The target was the RCC1 domain-containing protein from Clostridioides difficile.

Target sequence: GSSSYGQLGLGDTAGKRVFTRMNVENIKDVVCGKMHVVVLKNDGTVWNSGNNSNGQLGLGDTTNRNVFTKVDIDNVKDVICGSSHTFIIKNDDTVWACGLNTSGQLGLGDTTNKNVFTKVDIDNVK

Starting minibinder: SEEERRAMLRAHSPAAALLALALRNGQEPKLTFAPDDDDDFDYGEFKRAVEEMARRALSEGFDDLDDLRRFFEELLAQ

Modelled complex:
């Protein structure tokens, strides 16, 4: 059967149900951009859903997700979303970014979109 | 536009569902919308709309995620 999210809650990936355990338990923050949703859990993991055409989900591609999908990053203490991009702050206070960058909005010193979380050099953010 | 606003609310129905589930379980996850936004978009009003979707679902009662999905599909079809 389908879930209330359609495919978001109950998708089947190679016999695994990665999103069925991403429920409300241990959710710290739900942070929303214009067309995507980022969930930060208390264990420091990050799970994303929604538009990914600019790489804003940080999943290594530009394919939208209709199920919450775990991002290959850990030790995250905070998440900040722009309209089409995502920042995370790790426990060691490093800042990482992905998504739309055509106006330099990721603070990386270039204008290329990033589809994986890329470390931001804070000295370049002046 | 109204069509764009409805599409955005639909894209955030998963957040509304998570919020409804969390509230039923006695949890209060923080819901935050993009502060670095488009001048034409009132994220505060949008956040309140998503929270109201969750509150309505909680008031109506639901058994599972399918109930929430059906509820939000009907709510946003109006």
């Amino acid at each position: 059967g389908s879930s209330s999210y359609g495919q978001l809650g109950l998708g089947d990936t190679a016999g695994k149900r990665v999103f069925t355990r991403m429920n409300v338990e241990n959710i710290k923050d739900v942070v929303c951009g214009k067309m995507h949703v980022v969930v930060l859990k208390n264990d420091g993991t990050v799970w994303n859903s929604g538009n990914n055409s600019n790489g804003q989900l940080g999943l290594g591609d530009t394919t939208n997700r209709n199920v919450f999908t775990k991002v290959d990053i850990d030790n995250v203490k905070d998440v900040i979303c722009g309209s089409s991009h995502t920042f995370i702050i790790k426990n060691d206070d490093t800042v990482w970014a992905c998504g739309l960058n055509t106006s330099g909005q990721l603070g990386l010193g270039d204008t290329t979109n990033k589809n994986v979380f890329t470390k931001v050099d804070i000295d370049n953010v002046k | 536009s109204e069509e764009e606003r409805r599409a955005m609310l639909r894209a955030h129905s998963p957040a509304a569902a998570l919020l409804a589930l969390a509230l039923r379980n006695g949890q209060e996850p923080k819901l935050t919308f993009a502060p670095d936004d488009d001048d034409d978009f009132d994220y505060g009003e949008f956040k309140r709309a998503v929270e109201e979707m969750a509150r309505r679902a909680l008031s109506e009662g639901f058994d599972d995620l399918d109930d929430l999905r059906r509820f939000f599909e009907e709510l946003l079809a109006q």

Every structure here, and every gain, loss or lack of change in binding, was computed rather than measured.

## Mutant 1

We began with N25I/D64S/L68Y, which left predicted binding essentially unchanged. The new isoleucine reached target V24 and E25, while the other edited positions stayed out of steady contact. The binder also shifted, with L18 losing target M22, so gains and losses may have cancelled. The starting design remained our template, the best so far.

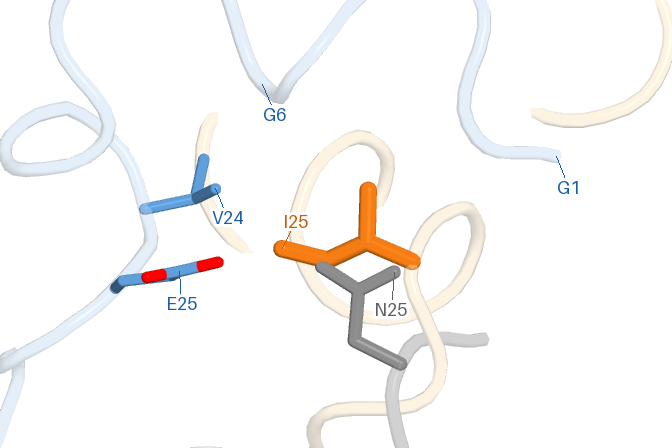
N25I near target V24 and E25, with the old side chain gray, the new one orange and target residues blue. Each close-up shows one of several predicted models, with close polar atoms joined by dashes; only those that persist from model to model count as bonds in the text.

## Mutant 2

With L21V/K30T/Y43F, predicted binding was again about the same. Valine still touched target V24, and F43 settled against target K34. Threonine replaced the salt bridge to target D29 with a hydrogen bond and preserved the backbone pairing, suggesting that lysine's charge was dispensable.

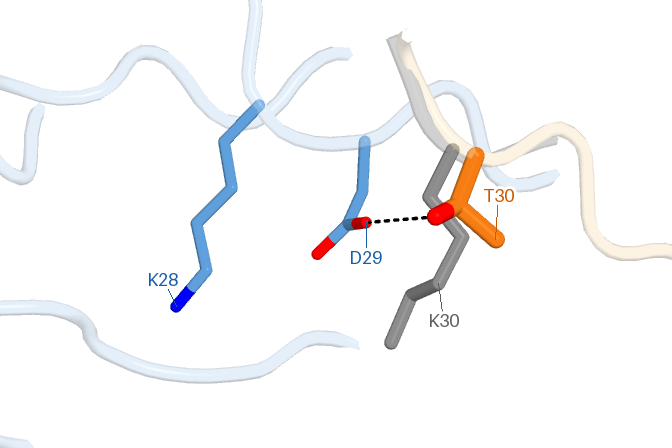
K30T beside target K28 and D29.

## Mutant 3

L65M/D66T/L68K reduced predicted binding. In the template, L65 lay against target Y5 and D66 grazed target S4. The mutant could not be placed reliably, so the contacts offered no explanation.

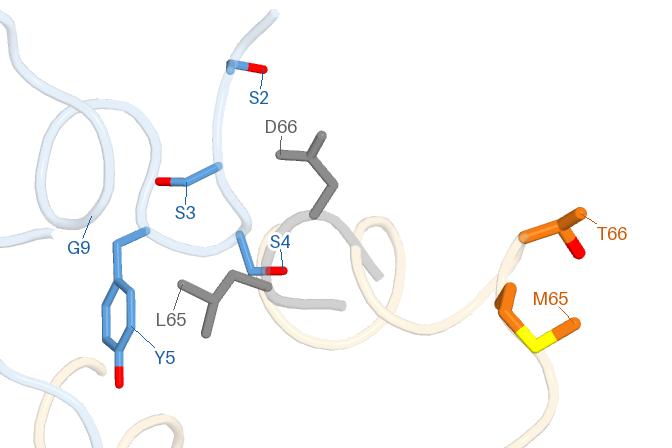
L65M and D66T, laid onto the earlier design's pose, near target S4 and Y5.

## Mutant 4

Predicted binding fell with A11K/L31R/P35V, and its position on the target was uncertain. Binder A11 had touched target M35, and binder L31 target V30. Putting charges against those nonpolar side chains was plausibly costly, although the proline edit could also have mattered.

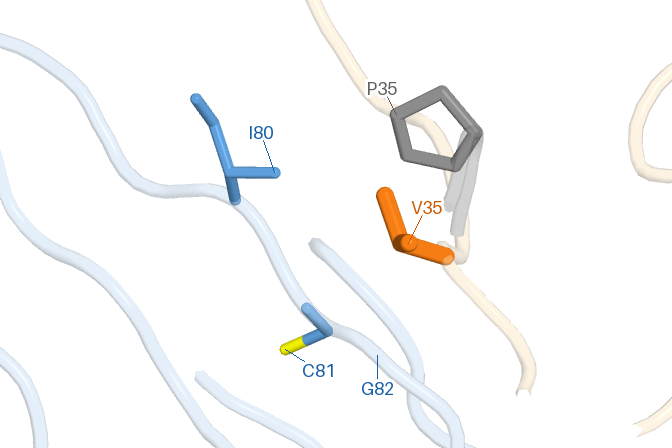
P35V near target I80, C81 and G82.

## Mutant 5

A17S/T32F/Y43F made no real difference to predicted binding. Like threonine, F32 touched target V31 and paired its backbone with target V30 and C32. Its ring also reached target D29, though it offered that acid no complementary charge. F43 again met target K34, and S17 made no lasting contact.

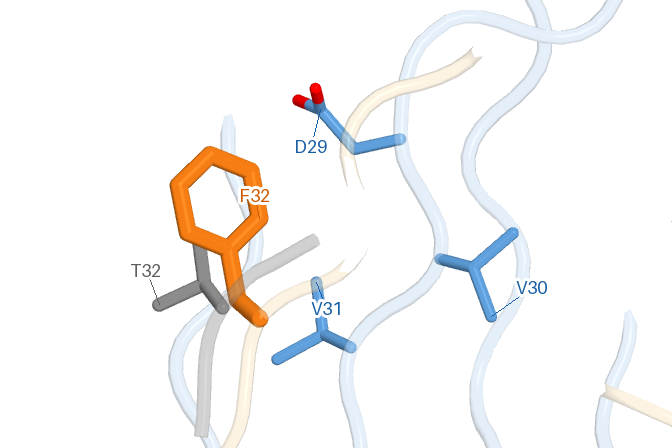
T32F beside target D29, V30 and V31.

## Mutant 6

The single edit D36H left predicted binding where it was. Aspartate had only skimmed the target, whereas histidine touched target K34 and hydrogen-bonded to target S83. So extra contacts alone did not earn a mutant a place as the template.

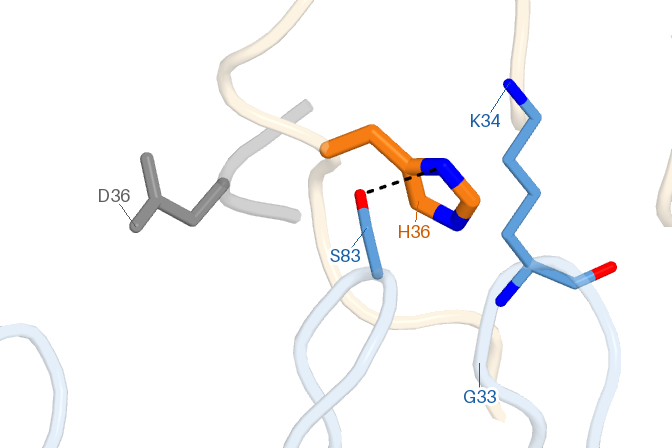
D36H near target G33, K34 and S83, with the old binder laid onto the new pose.

## Mutant 7

For L18Q/A22L/Y43F, predicted binding was reduced, and no dependable arrangement emerged. Binder L18 had sat among target M22, V24, I27 and F68, a greasy patch ill suited to a polar amide. Since Y43F had been tolerated in other mutants, suspicion fell on L18Q, though A22L could not be excluded.

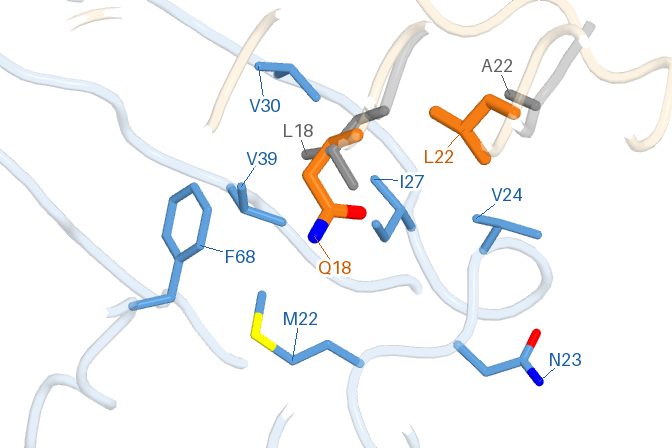
L18Q and A22L near target M22, V24, I27 and F68.

## Mutant 8

A34P, on its own, improved predicted binding. Proline lacks an amide hydrogen, and alanine's backbone hydrogen bond to target C32 disappeared. In exchange, the ring nestled against target C32, G33 and G82. Glycines leave room for a close approach, and proline may also have stiffened the binder's loop. This became the template.

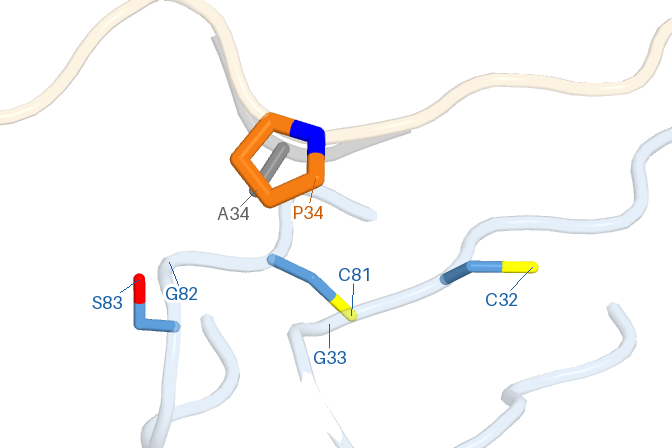
A34P beside target C32, G33 and G82.

## Mutant 9

Next came L31I/P34K/D64N, and predicted binding dropped. I31 kept leucine's contact with target V30, and N64 stayed clear. But the new lysine merely brushed the target where proline had fitted closely, the likeliest source of the loss.

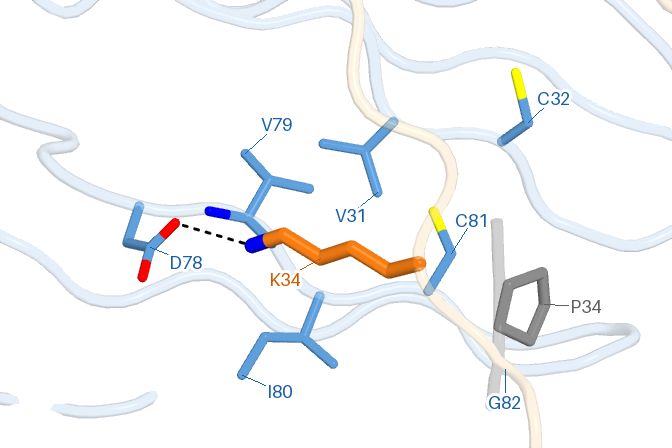
P34K near target V31, C32 and I80.

## Mutant 10

Predicted binding improved with P29V/K30T/T32R. Arginine kept the backbone pairing, added salt bridges to target D29 and D78, and hydrogen-bonded to the backbone of target V79. Binder V29 and T30 made only glancing contact. Arginine's match to the acids looked like the main gain, though it was not tested alone. All three edits were carried forward.

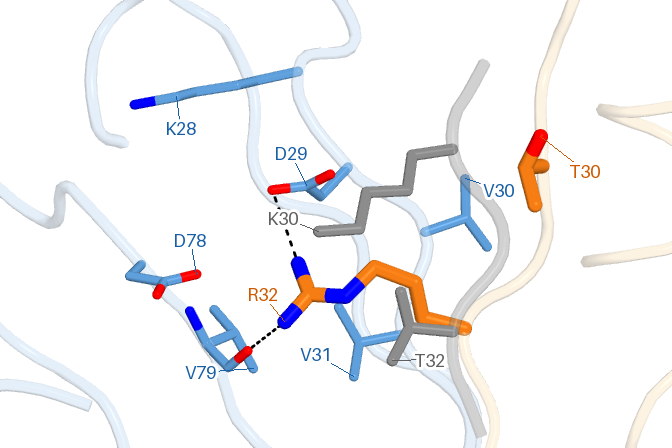
T32R and K30T near target D29, V31, D78 and V79.

## Mutant 11

P14K/Q27E/R32K reduced predicted binding. Lysine at 32 kept the bridge to target D78 but lost target D29 and V79, perhaps because it lacks arginine's broad, branched tip. Binder K14 still touched target F68 and added a bond to the target N66 backbone, while E27 lost glutamine's contact with target E25.

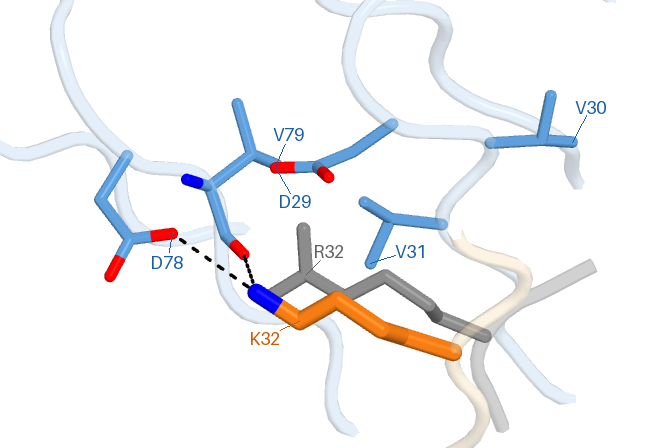
R32K near target D29, D78 and V79.

## Mutant 12

L65I/R69E improved predicted binding and entered the template. By this stage, binder L65 only grazed target M22, and R69 had no steady partner. In a shifted pose, I65 met target L10, K16 and F19, and E69 met target L8 and L10. The binder's third helix had apparently regained a foothold.

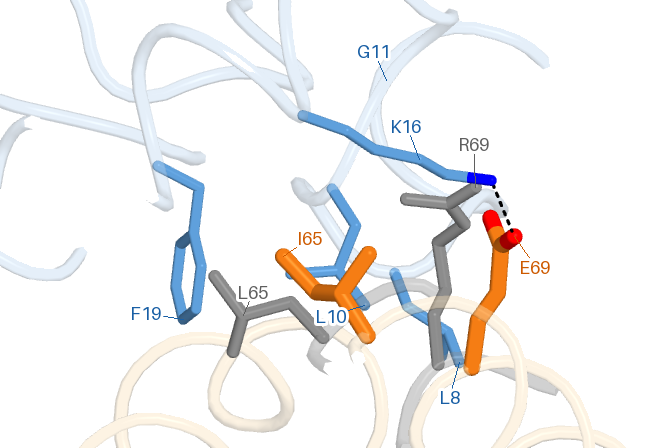
L65I and R69E near target L8, L10, K16 and F19, with the old binder laid onto the new pose.

## Mutant 13

With A11L/L31V/F33Y, predicted binding declined. The edited residues kept their respective target partners, M35, V30 and C32. Binder H12, however, lost its contact with target C32 and moved its hydrogen bond from the target G33 backbone to that of K34. The larger leucine next door may have displaced it.

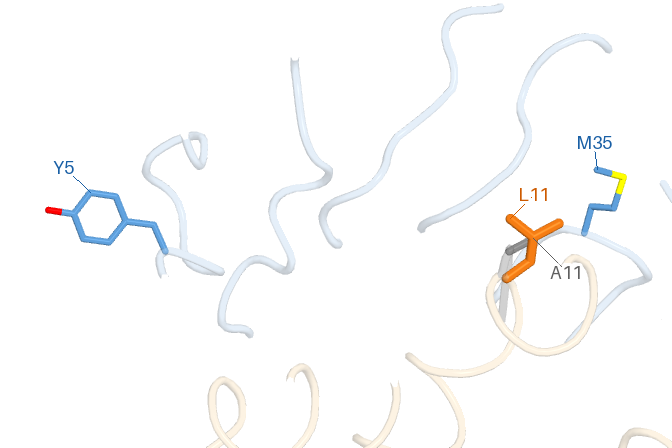
A11L near target Y5 and M35.

## Mutant 14

A7F/A11V/L21Y gave improved predicted binding. Where A7 had hardly reached target M35, phenylalanine spread over target Y5, L8 and M35, a surface suited to an aromatic ring. V11 stayed on target M35, and Y21 kept target V24 while hydrogen-bonding to target E25. Credit could not be divided among the edits, and all joined the template.

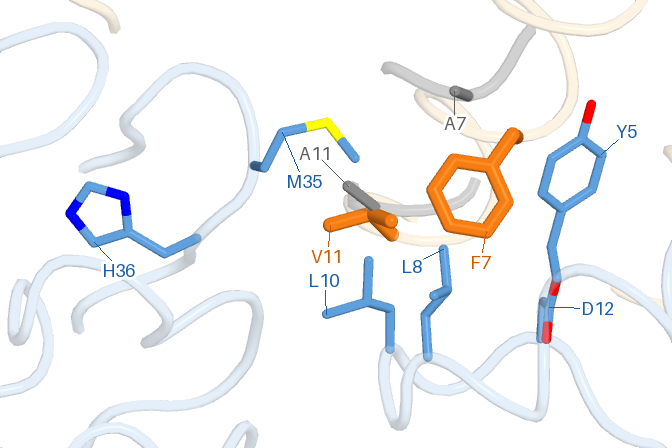
A11V and A7F near target Y5, L8 and M35.

## Mutant 15

F7V/P14M/D66W lowered predicted binding. Valine no longer reached target Y5 or L8, and methionine gave up target V18 and F19 while gaining target S49. W66 found target R17, but this apparently did not make up for the lost nonpolar contacts.

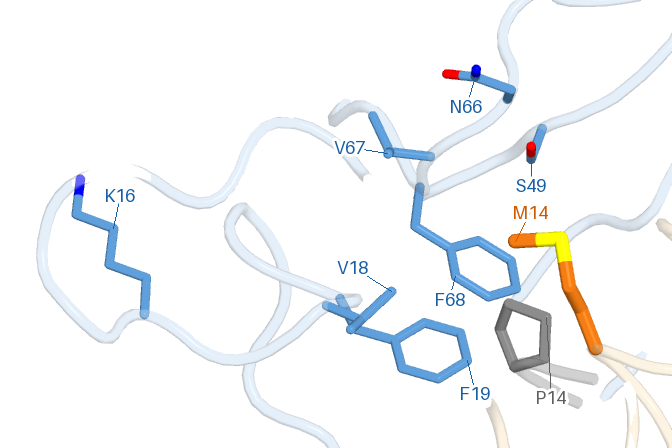
P14M near target V18, F19, S49 and F68.

## Mutant 16

Under P14I/T30V/P34T, predicted binding was sharply reduced. Binder V30 kept its backbone pairing, and I14 traded target F19 for V37. T34 restored the backbone bond to target C32 but left target G33 and G82. The binder shifted, with H12 losing target C32 and G33, and L18 losing target M22. Removing both prolines may have loosened the fit.

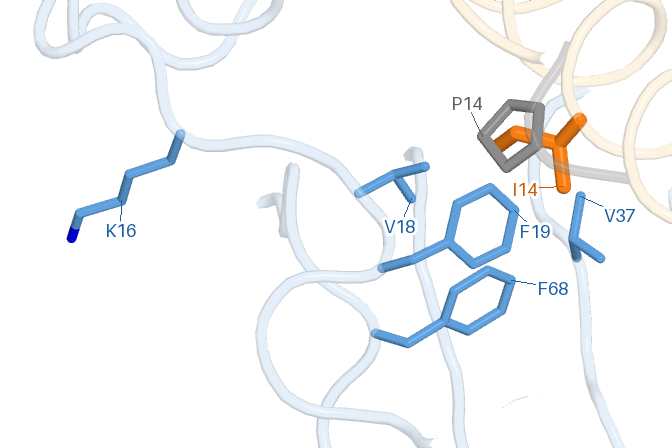
P14I near target V18, F19, V37 and F68.

## Taking stock

The best design was mutant 14, carrying A7F/A11V/L21Y/P29V/K30T/T32R/A34P/L65I/R69E. Its predicted binding was greatly improved over the start, and its interface was modelled with confidence.

Final sequence: SEEERRFMLRVHSPAAALLAYALRNGQEVTLRFPPDDDDDFDYGEFKRAVEEMARRALSEGFDDIDDLERFFEELLAQ

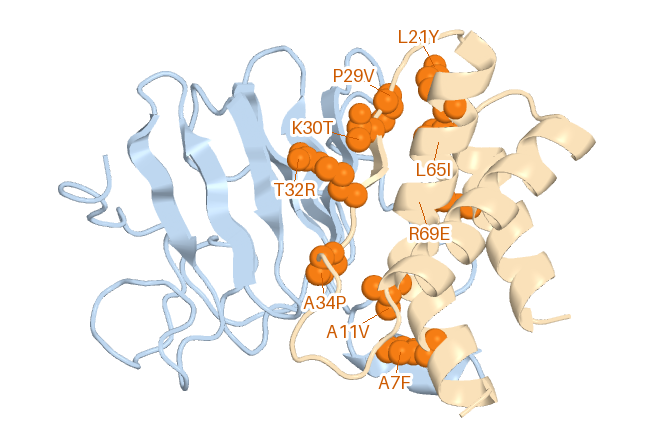
The final complex, with the target pale blue, the binder pale orange and side chains that differ from the start as orange spheres.

So what did this target want? The predictions favored a binder strand pairing with the backbone of target V30 and C32, with arginine at 32 bridging target D29 and D78. They also favored proline at binder position 34, against target G33 and G82. That was the only gain traced to a single edit.

Along the first helix, they favored a mostly nonpolar face: an aromatic ring at 7 over target Y5, L8 and M35, a small side chain at 11, proline at 14, and leucine at 18 in the patch around target M22 and F68. Binder H12 and Y21 supplied hydrogen bonds to the target's G33 backbone and E25. On the third helix, the preferred I65 and E69 ended up against target F19 and V24, and target V18, respectively.

The changes to avoid, each seen only alongside other edits, were replacing the proline at binder position 14 or 34, putting polar or charged groups at 11, 18 or 31, shrinking F7, and exchanging R32 for lysine. Even conservative swaps of binder L31 appeared only in mutants with reduced predicted binding.